# Substitutions in a nanobody against a Salinivibrio UPF0033 protein

A helical lysine stands out at the chosen site on the UPF0033 domain-containing protein from Salinivibrio, offering a long hydrocarbon stem and a charged tip beside a stretch of leucines. The binder is a 123-residue nanobody (VHH). All structures and outcomes described here come from computation, with no experimental measurement behind them.

Target sequence, possibly one domain of the protein: MECQTLDLRAHVCPMALLLAKRAAASLRAGEQLVILLGDQGAKNDIPTYFTREGFTIAWLDTPASRLHVTKQ

Starting nanobody: QVQLVESGGGLVQAGGSLRLSCAASGRSISSYTMAWFRQAPGKEREFVAAVDLIDFTEYADSVKGRFTISRDNAKNTVFLQMNSLKPEDTAVYYCAAGSYSVSYTRASDYAYWGQGTQVTVSS

The two are predicted to dock like this:
Amino acid sequence: MECQTLDLRAHVCPMALLLAKRAAASLRAGEQLVILLGDQGAKNDIPTYFTREGFTIAWLDTPASRLHVTKQ
Amino acid sequence: QVQLVESGGGLVQAGGSLRLSCAASGRSISSYTMAWFRQAPGKEREFVAAVDLIDFTEYADSVKGRFTISRDNAKNTVFLQMNSLKPEDTAVYYCAAGSYSVSYTRASDYAYWGQGTQVTVSS
């Protein structure tokens, strides 16, 4: 399985979410992406989007800054 | 609010091409994810193509390589160039607009819709 890292710490929504959506569009079933987040709005919006899209998500750290997403 | 009006539909033979236009008014399309959906008789409305605020595009597998979505923010218009048309492309085509947070393929996420334009592809 491939695992890519996308650094969005410098971005806020809408740009943060748009970039995350673009990166996820190339994922195939079982492929993974780690997203680095800084902005609190993005930390709310991006996991919400991926959950609604059926991805498996998990925060890799505490306090939350690295979001692991897996395409089912 | 934004109003959407589709045009360019019609009757075409298989293998032919059509270009659909979606003219928007009320607000600039630069702030929206714009999409085309289609609905054939007796079927659910299905996703065709989308273009987001940063010009990322997404296509249904059934149209990839044949259809191209584009937008012209200056004309406040979205286009769907349809090439290599097949009878199964026959449907009413709808233009839709939604926020940056829409799921591209989920019709229920789009807030604004046109009335549709009929495309009929004869064999």

Residues are numbered sequentially along each chain, without an antibody scheme. The nanobody's CDR2 loop lies against target M15, L18, R22 and A25, while CDR3 reaches from target C13 past that lysine, K21, to R52 and E53. Both chains have a residue 52 and a residue 53, and substitutions always refer to the binder. Each design is compared with its parent sequence, the best found up to that point.

## 1. S103I

S103I replaces a CDR3 serine that hydrogen bonds to target E53. The design ranks far worse than the starting sequence, which remains the parent. No reliable bound arrangement emerges. Isoleucine cannot make the serine's side-chain hydrogen bond, but without dependable contacts it is unclear whether that loss or the fit within this particular loop is responsible.

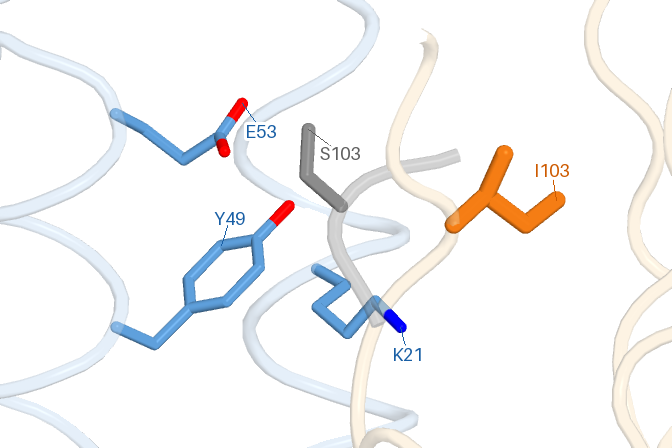
S103I is overlaid on the parent pose near target K21, Y49 and E53, with the old side chain gray, the new one orange and target residues blue. These views use one predicted model apiece and draw its polar contacts as dashes; the text follows the consensus of the predictions, so the two can differ.

## 2. Y100I+V102P

In CDR3, Y100 rests against target C13, P14, L17 and L18, and both Y100 and V102 form backbone hydrogen bonds with target K21. Y100I+V102P scores far below the parent and is discarded. Its placement on the target is uncertain. Isoleucine offers less surface than the aromatic ring, and proline constrains the backbone, so either could disturb this part of the loop.

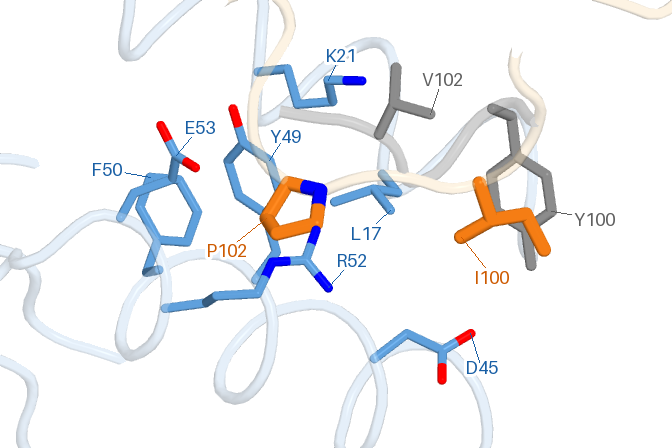
Y100I+V102P is overlaid on the parent pose, with target L17, K21, D45, Y49, F50, R52 and E53.

## 3. Y100R+D109Q

Y100R+D109Q changes the same tyrosine along with the CDR3 aspartate that forms a salt bridge with target R52. Predicted affinity is much lower, and the parent is retained. The complex cannot be modelled with confidence. Placing a charge against a largely nonpolar patch and removing an ion pair are both plausible costs, which this design does not separate.

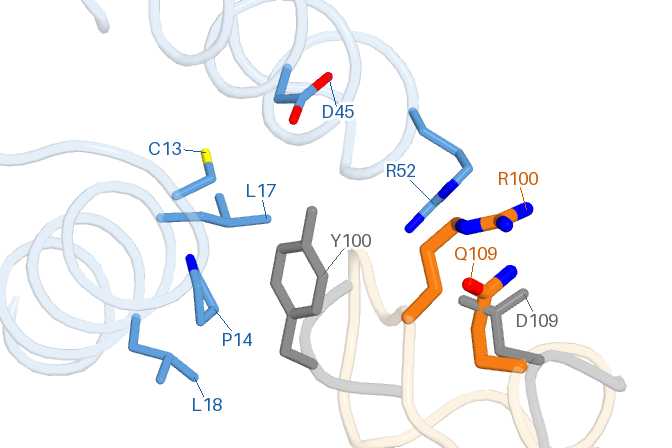
Y100R+D109Q is superimposed on the parent pose beside target C13, P14, L17, L18, D45 and R52.

## 4. L53E

L53E puts an acidic residue in place of a CDR2 leucine that contacts target L18. The design ranks far better and becomes the parent sequence. Binder E53 still lies against L18, presumably through the hydrocarbon part of its side chain. No new salt bridge appears, so the contacts do not explain the gain. One possibility is that the position is partly exposed and suits a polar tip.

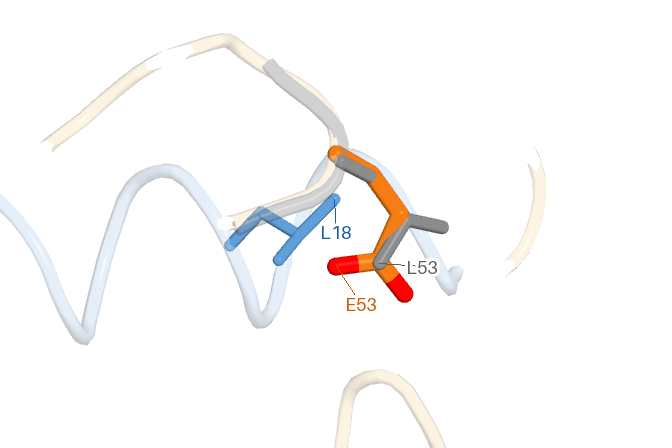
L53E is shown next to target L18.

## 5. I54M+R106H

I54 in CDR2 contacts target M15 and L18. R106 in CDR3 forms a salt bridge with target E53 and lies against the like-charged target R52, hydrogen bonding to its backbone. I54M+R106H comes out far behind in the prediction and is dropped.

M54 extends its contacts to target L19 and makes a backbone hydrogen bond with R22. Binder Y100 gains a hydrogen bond to target D45, and binder S101 a backbone one to target R52. The shorter H106, however, only grazes target R52 and E53. Losing the arginine's reach may outweigh the additions, although methionine may also fit less well than isoleucine.

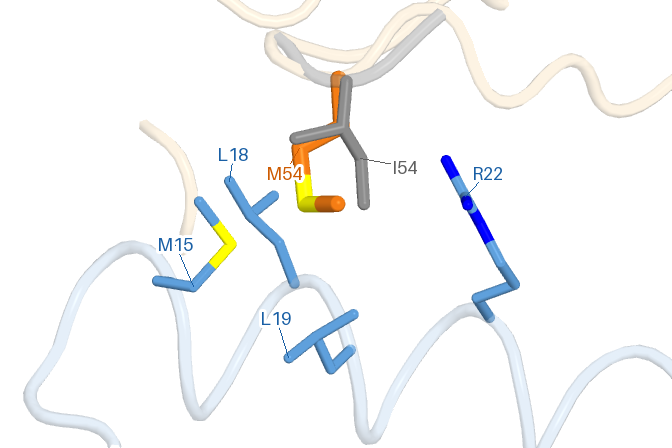
I54M is shown with target M15, L18, L19 and R22.

## 6. T33S+I54V

T33S+I54V removes a carbon from each of two residues: T33 in CDR1, which lightly brushes target K21, and I54, which lies on target M15 and L18. The design is expected to be a much weaker binder, so the parent stands. No trustworthy pose is obtained. Reduced nonpolar contact could contribute, but neither substitution can be singled out.

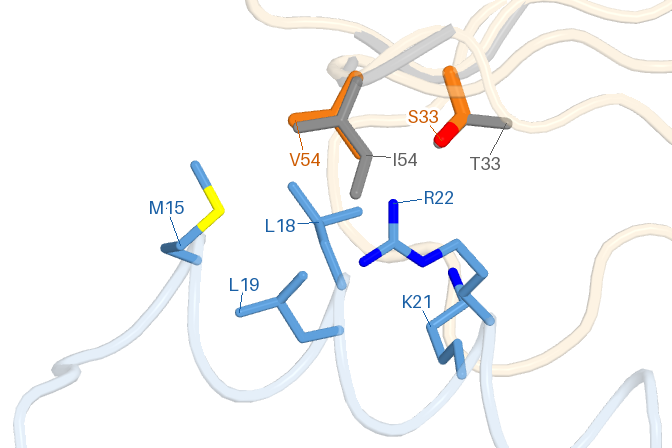
T33S+I54V is overlaid on the parent pose near target M15, L18, L19, K21 and R22.

## 7. S103H

S103H exchanges the serine hydrogen bonded to target E53 for a larger, polar ring. It scores below the parent and is not kept. H103 touches target E53 without the hydrogen bond. Binder S101 gains a backbone hydrogen bond to target R52, but R106 loses its close fit against that residue, and binder D109 approaches the like-charged target E53. The ring may shift the loop unfavorably while offering little in return.

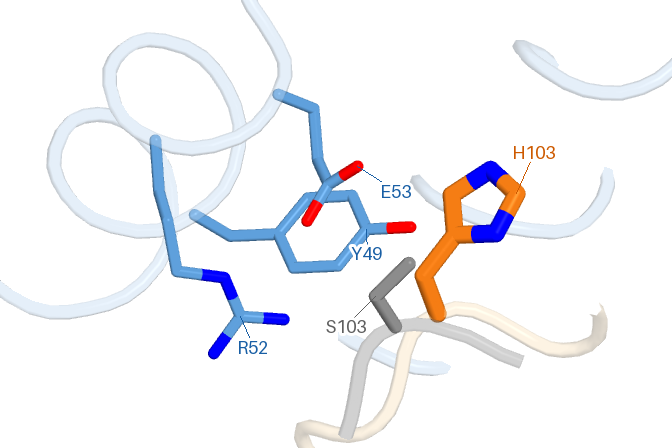
S103H is shown among target Y49, R52 and E53.

## 8. T33E+D52W

T33E+D52W enlarges both the threonine at the edge of target K21 and the CDR2 aspartate that contacts target L18. The design ranks far worse, leaving the parent unchanged. Its binding mode is unresolved. Although glutamate could in principle pair with lysine and tryptophan could cover leucine, the added bulk at either position may not fit.

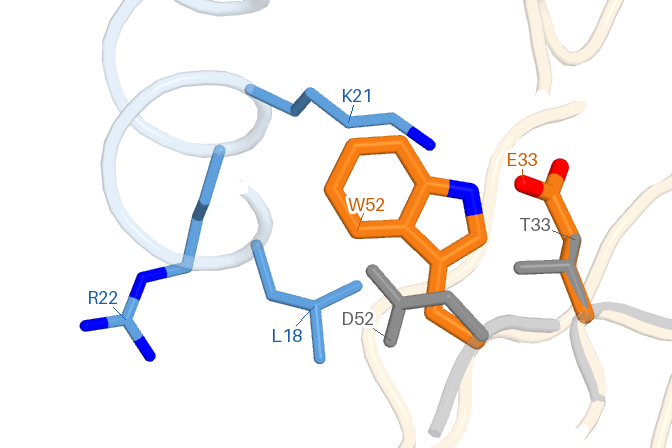
T33E+D52W is superimposed on the parent pose with target L18, K21 and R22.

## 9. S101I

S101I alters a CDR3 serine that makes only marginal contact with target L17, K21 and Y49. Predicted affinity is far lower, and the substitution is rejected. No dependable complex is produced, and the serine's slight contacts do not explain so large an effect. Isoleucine branches close to the backbone and might hinder the conformation of the loop here.

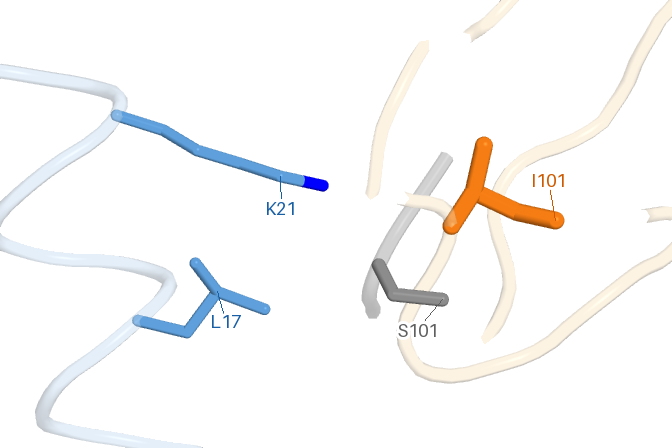
S101I is shown near target L17 and K21.

## 10. D52H+I54L

D52H+I54L changes two CDR2 residues that contact target L18, with I54 also reaching M15. The design scores far below the parent and is set aside. The prediction does not settle on a credible pose. Histidine removes a negative charge and leucine moves a branch point, and either could spoil the local fit.

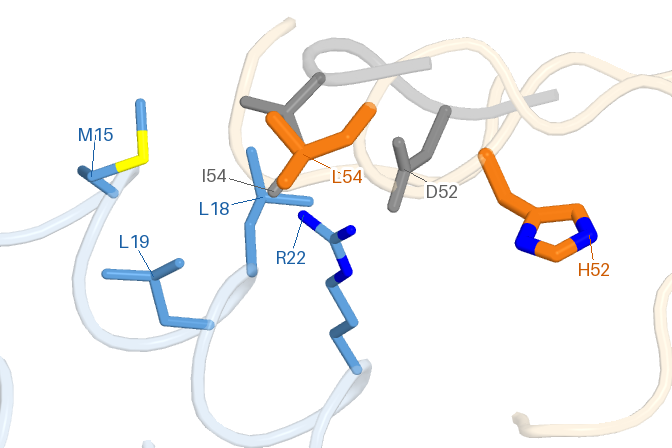
D52H+I54L is shown with target M15, L18, L19 and R22.

## 11. V102S+S103L

V102 binds target K21 through its backbone, and S103 hydrogen bonds to target E53. V102S+S103L comes out ahead in the prediction, and both substitutions join L53E in the parent sequence.

S102 preserves the backbone hydrogen bond, while L103 lies against target Y49, R52 and E53. Binder R106 gives up its salt bridge with target E53 and its close fit against R52. Leucine covering the aromatic ring and the stems of the charged residues plausibly compensates, though S102 may share the credit. Evidently neither the serine hydrogen bond nor that salt bridge is indispensable.

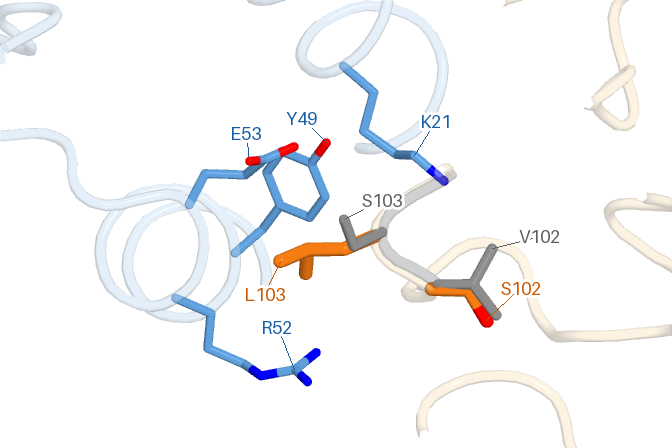
V102S+S103L is shown beside target K21, Y49, R52 and E53.

## 12. D109N

D109N converts the aspartate paired with target R52 into a neutral amide of similar size. The design is expected to be a far weaker binder and is not carried forward. It yields no reliable pose. Because shape changes little, the likely cause is loss of the negative charge and its salt bridge, which may also contribute to the result of design 3.

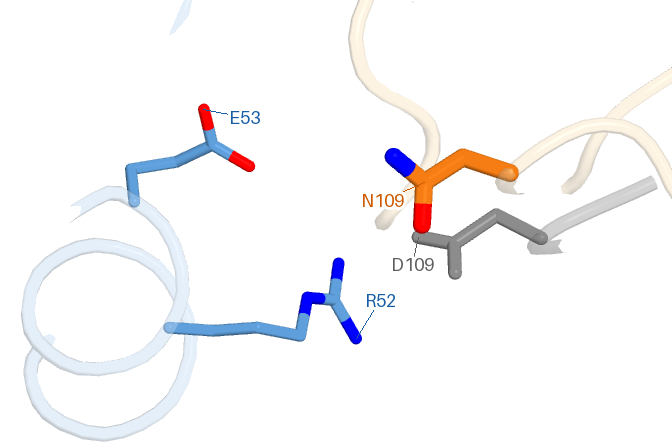
D109N is shown with target R52 and E53.

## 13. L103N+Y104W

L103 contacts target Y49, R52 and E53, and its neighbor Y104 rests against target K21. L103N+Y104W ranks far worse, so both parent residues stay.

N103 touches and hydrogen bonds to target E53 but loses the contacts with Y49 and R52, while W104 reaches target A25 as well as K21. Binder R106 regains its salt bridge, S101 forms a backbone hydrogen bond with target R52, and D109 moves near the like-charged target E53. The new polar contacts may be a poor exchange for leucine's coverage, but tryptophan could also be responsible.

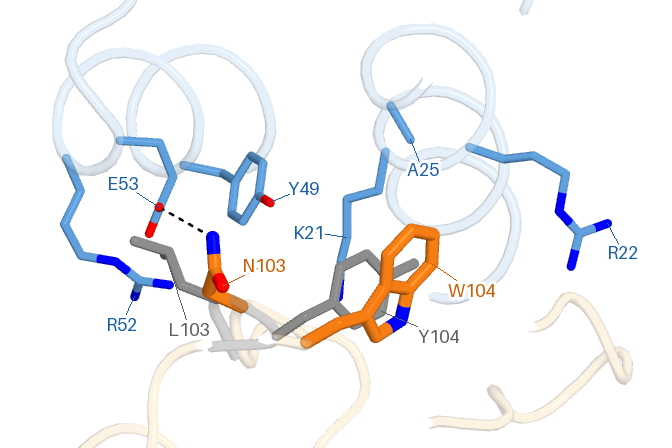
L103N+Y104W is shown among target K21, R22, A25, Y49, R52 and E53.

## 14. I54L+Y104D

I54L+Y104D replaces the isoleucine on target M15 and L18 together with the tyrosine on target K21. Predicted affinity is much lower, and the parent is kept. The nanobody cannot be placed with confidence. Aspartate complements lysine in charge but lacks a ring to cover its stem. The share due to leucine is unknown, since I54L again has a partner substitution.

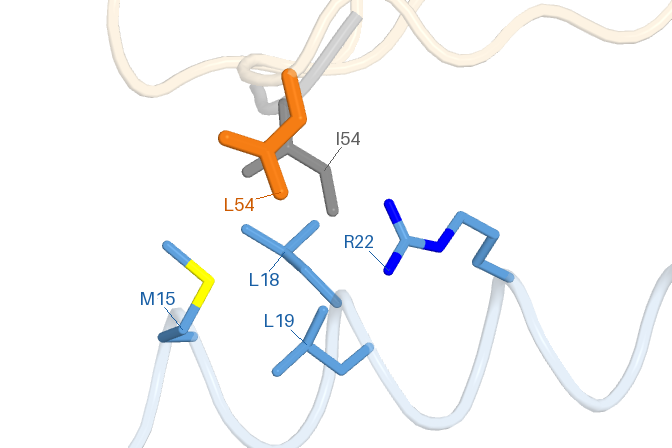
I54L is overlaid on the parent pose near target M15, L18, L19 and R22.

## 15. I54V

I54V alone shortens the side chain that contacts target M15 and L18. The design scores below the parent, which retains isoleucine. V54 touches the same residues, so the cost probably reflects less complete filling of this nonpolar surface. Valine may therefore account for part of the larger drop in design 6.

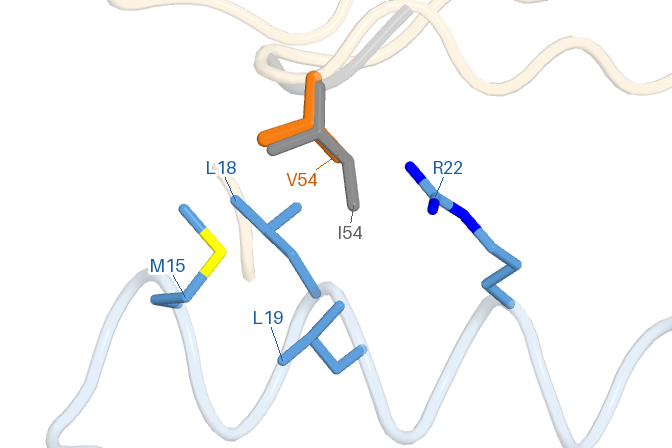
I54V is shown with target M15, L18, L19 and R22.

## 16. S101K+L103I

In the parent, S101 skims target L17, K21, Y49 and R52, while L103 lies against target Y49, R52 and E53. S101K+L103I ranks better, and both substitutions are kept.

I103 maintains the leucine's contacts. K101 remains peripheral but now also brushes target D45, where its positive charge may help, although no salt bridge is modelled. Neither substitution is isolated. Isoleucine at 103 fares very differently here than in design 1, suggesting that its value depends on the changes at 53, 101 or 102.

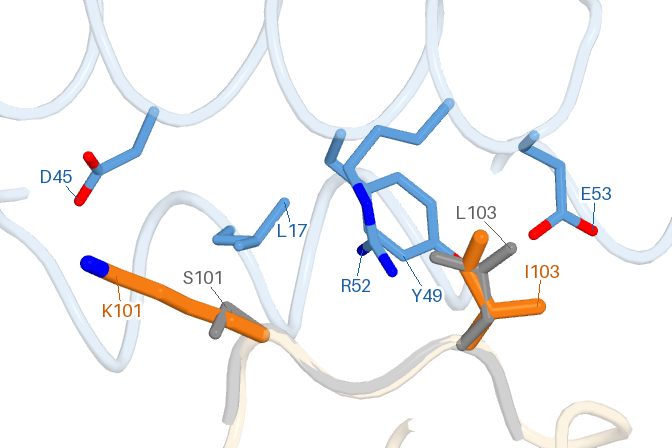
S101K+L103I is shown beside target L17, D45, Y49, R52 and E53.

## What the predictions favor

The best design overall carries L53E+S101K+V102S+I103 in place of the starting residues, the last amounting to S103I. It ranks far better than the starting nanobody and has a confidently modelled interface, in which binder Y100 also hydrogen bonds to target D45.

Final sequence: QVQLVESGGGLVQAGGSLRLSCAASGRSISSYTMAWFRQAPGKEREFVAAVDEIDFTEYADSVKGRFTISRDNAKNTVFLQMNSLKPEDTAVYYCAAGSYKSIYTRASDYAYWGQGTQVTVSS

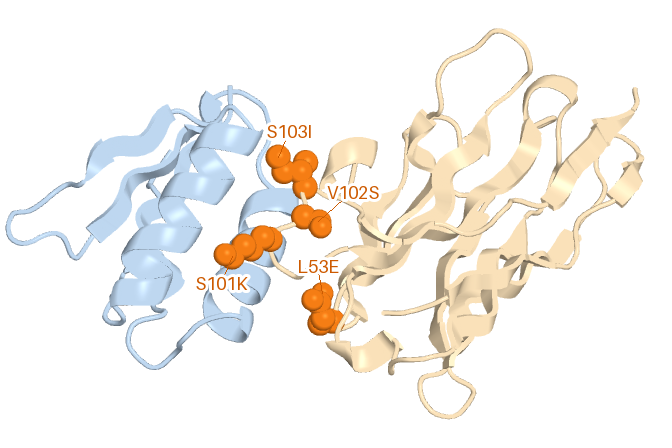
The final complex is shown with the target pale blue, the binder pale orange and side chains that differ from the start as orange spheres.

Around target M15 and L18, the predictions favor isoleucine at binder 54 and glutamate over leucine at 53, with binder D52 retained. Binder F56 covers target R22 and A25 but is never varied. Tyrosines at binder 100 and 104 cover the C13 to L18 patch and K21, respectively, though their replacements are tested only in pairs. Target K21 also engages the backbone at binder 100 and 102.

At target Y49, R52 and E53, the predictions favor an acidic side chain at binder 109, arginine retained at 106, and leucine or isoleucine at 103 in a loop that also carries S102. Lysine at 101 is accommodated alongside I103.

The clearest things to avoid are neutralizing D109, placing isoleucine at 101, shortening I54 and introducing histidine at 103. Isoleucine at 103 in the otherwise unchanged starting sequence is also strongly disfavored, so that position is best chosen together with its surroundings.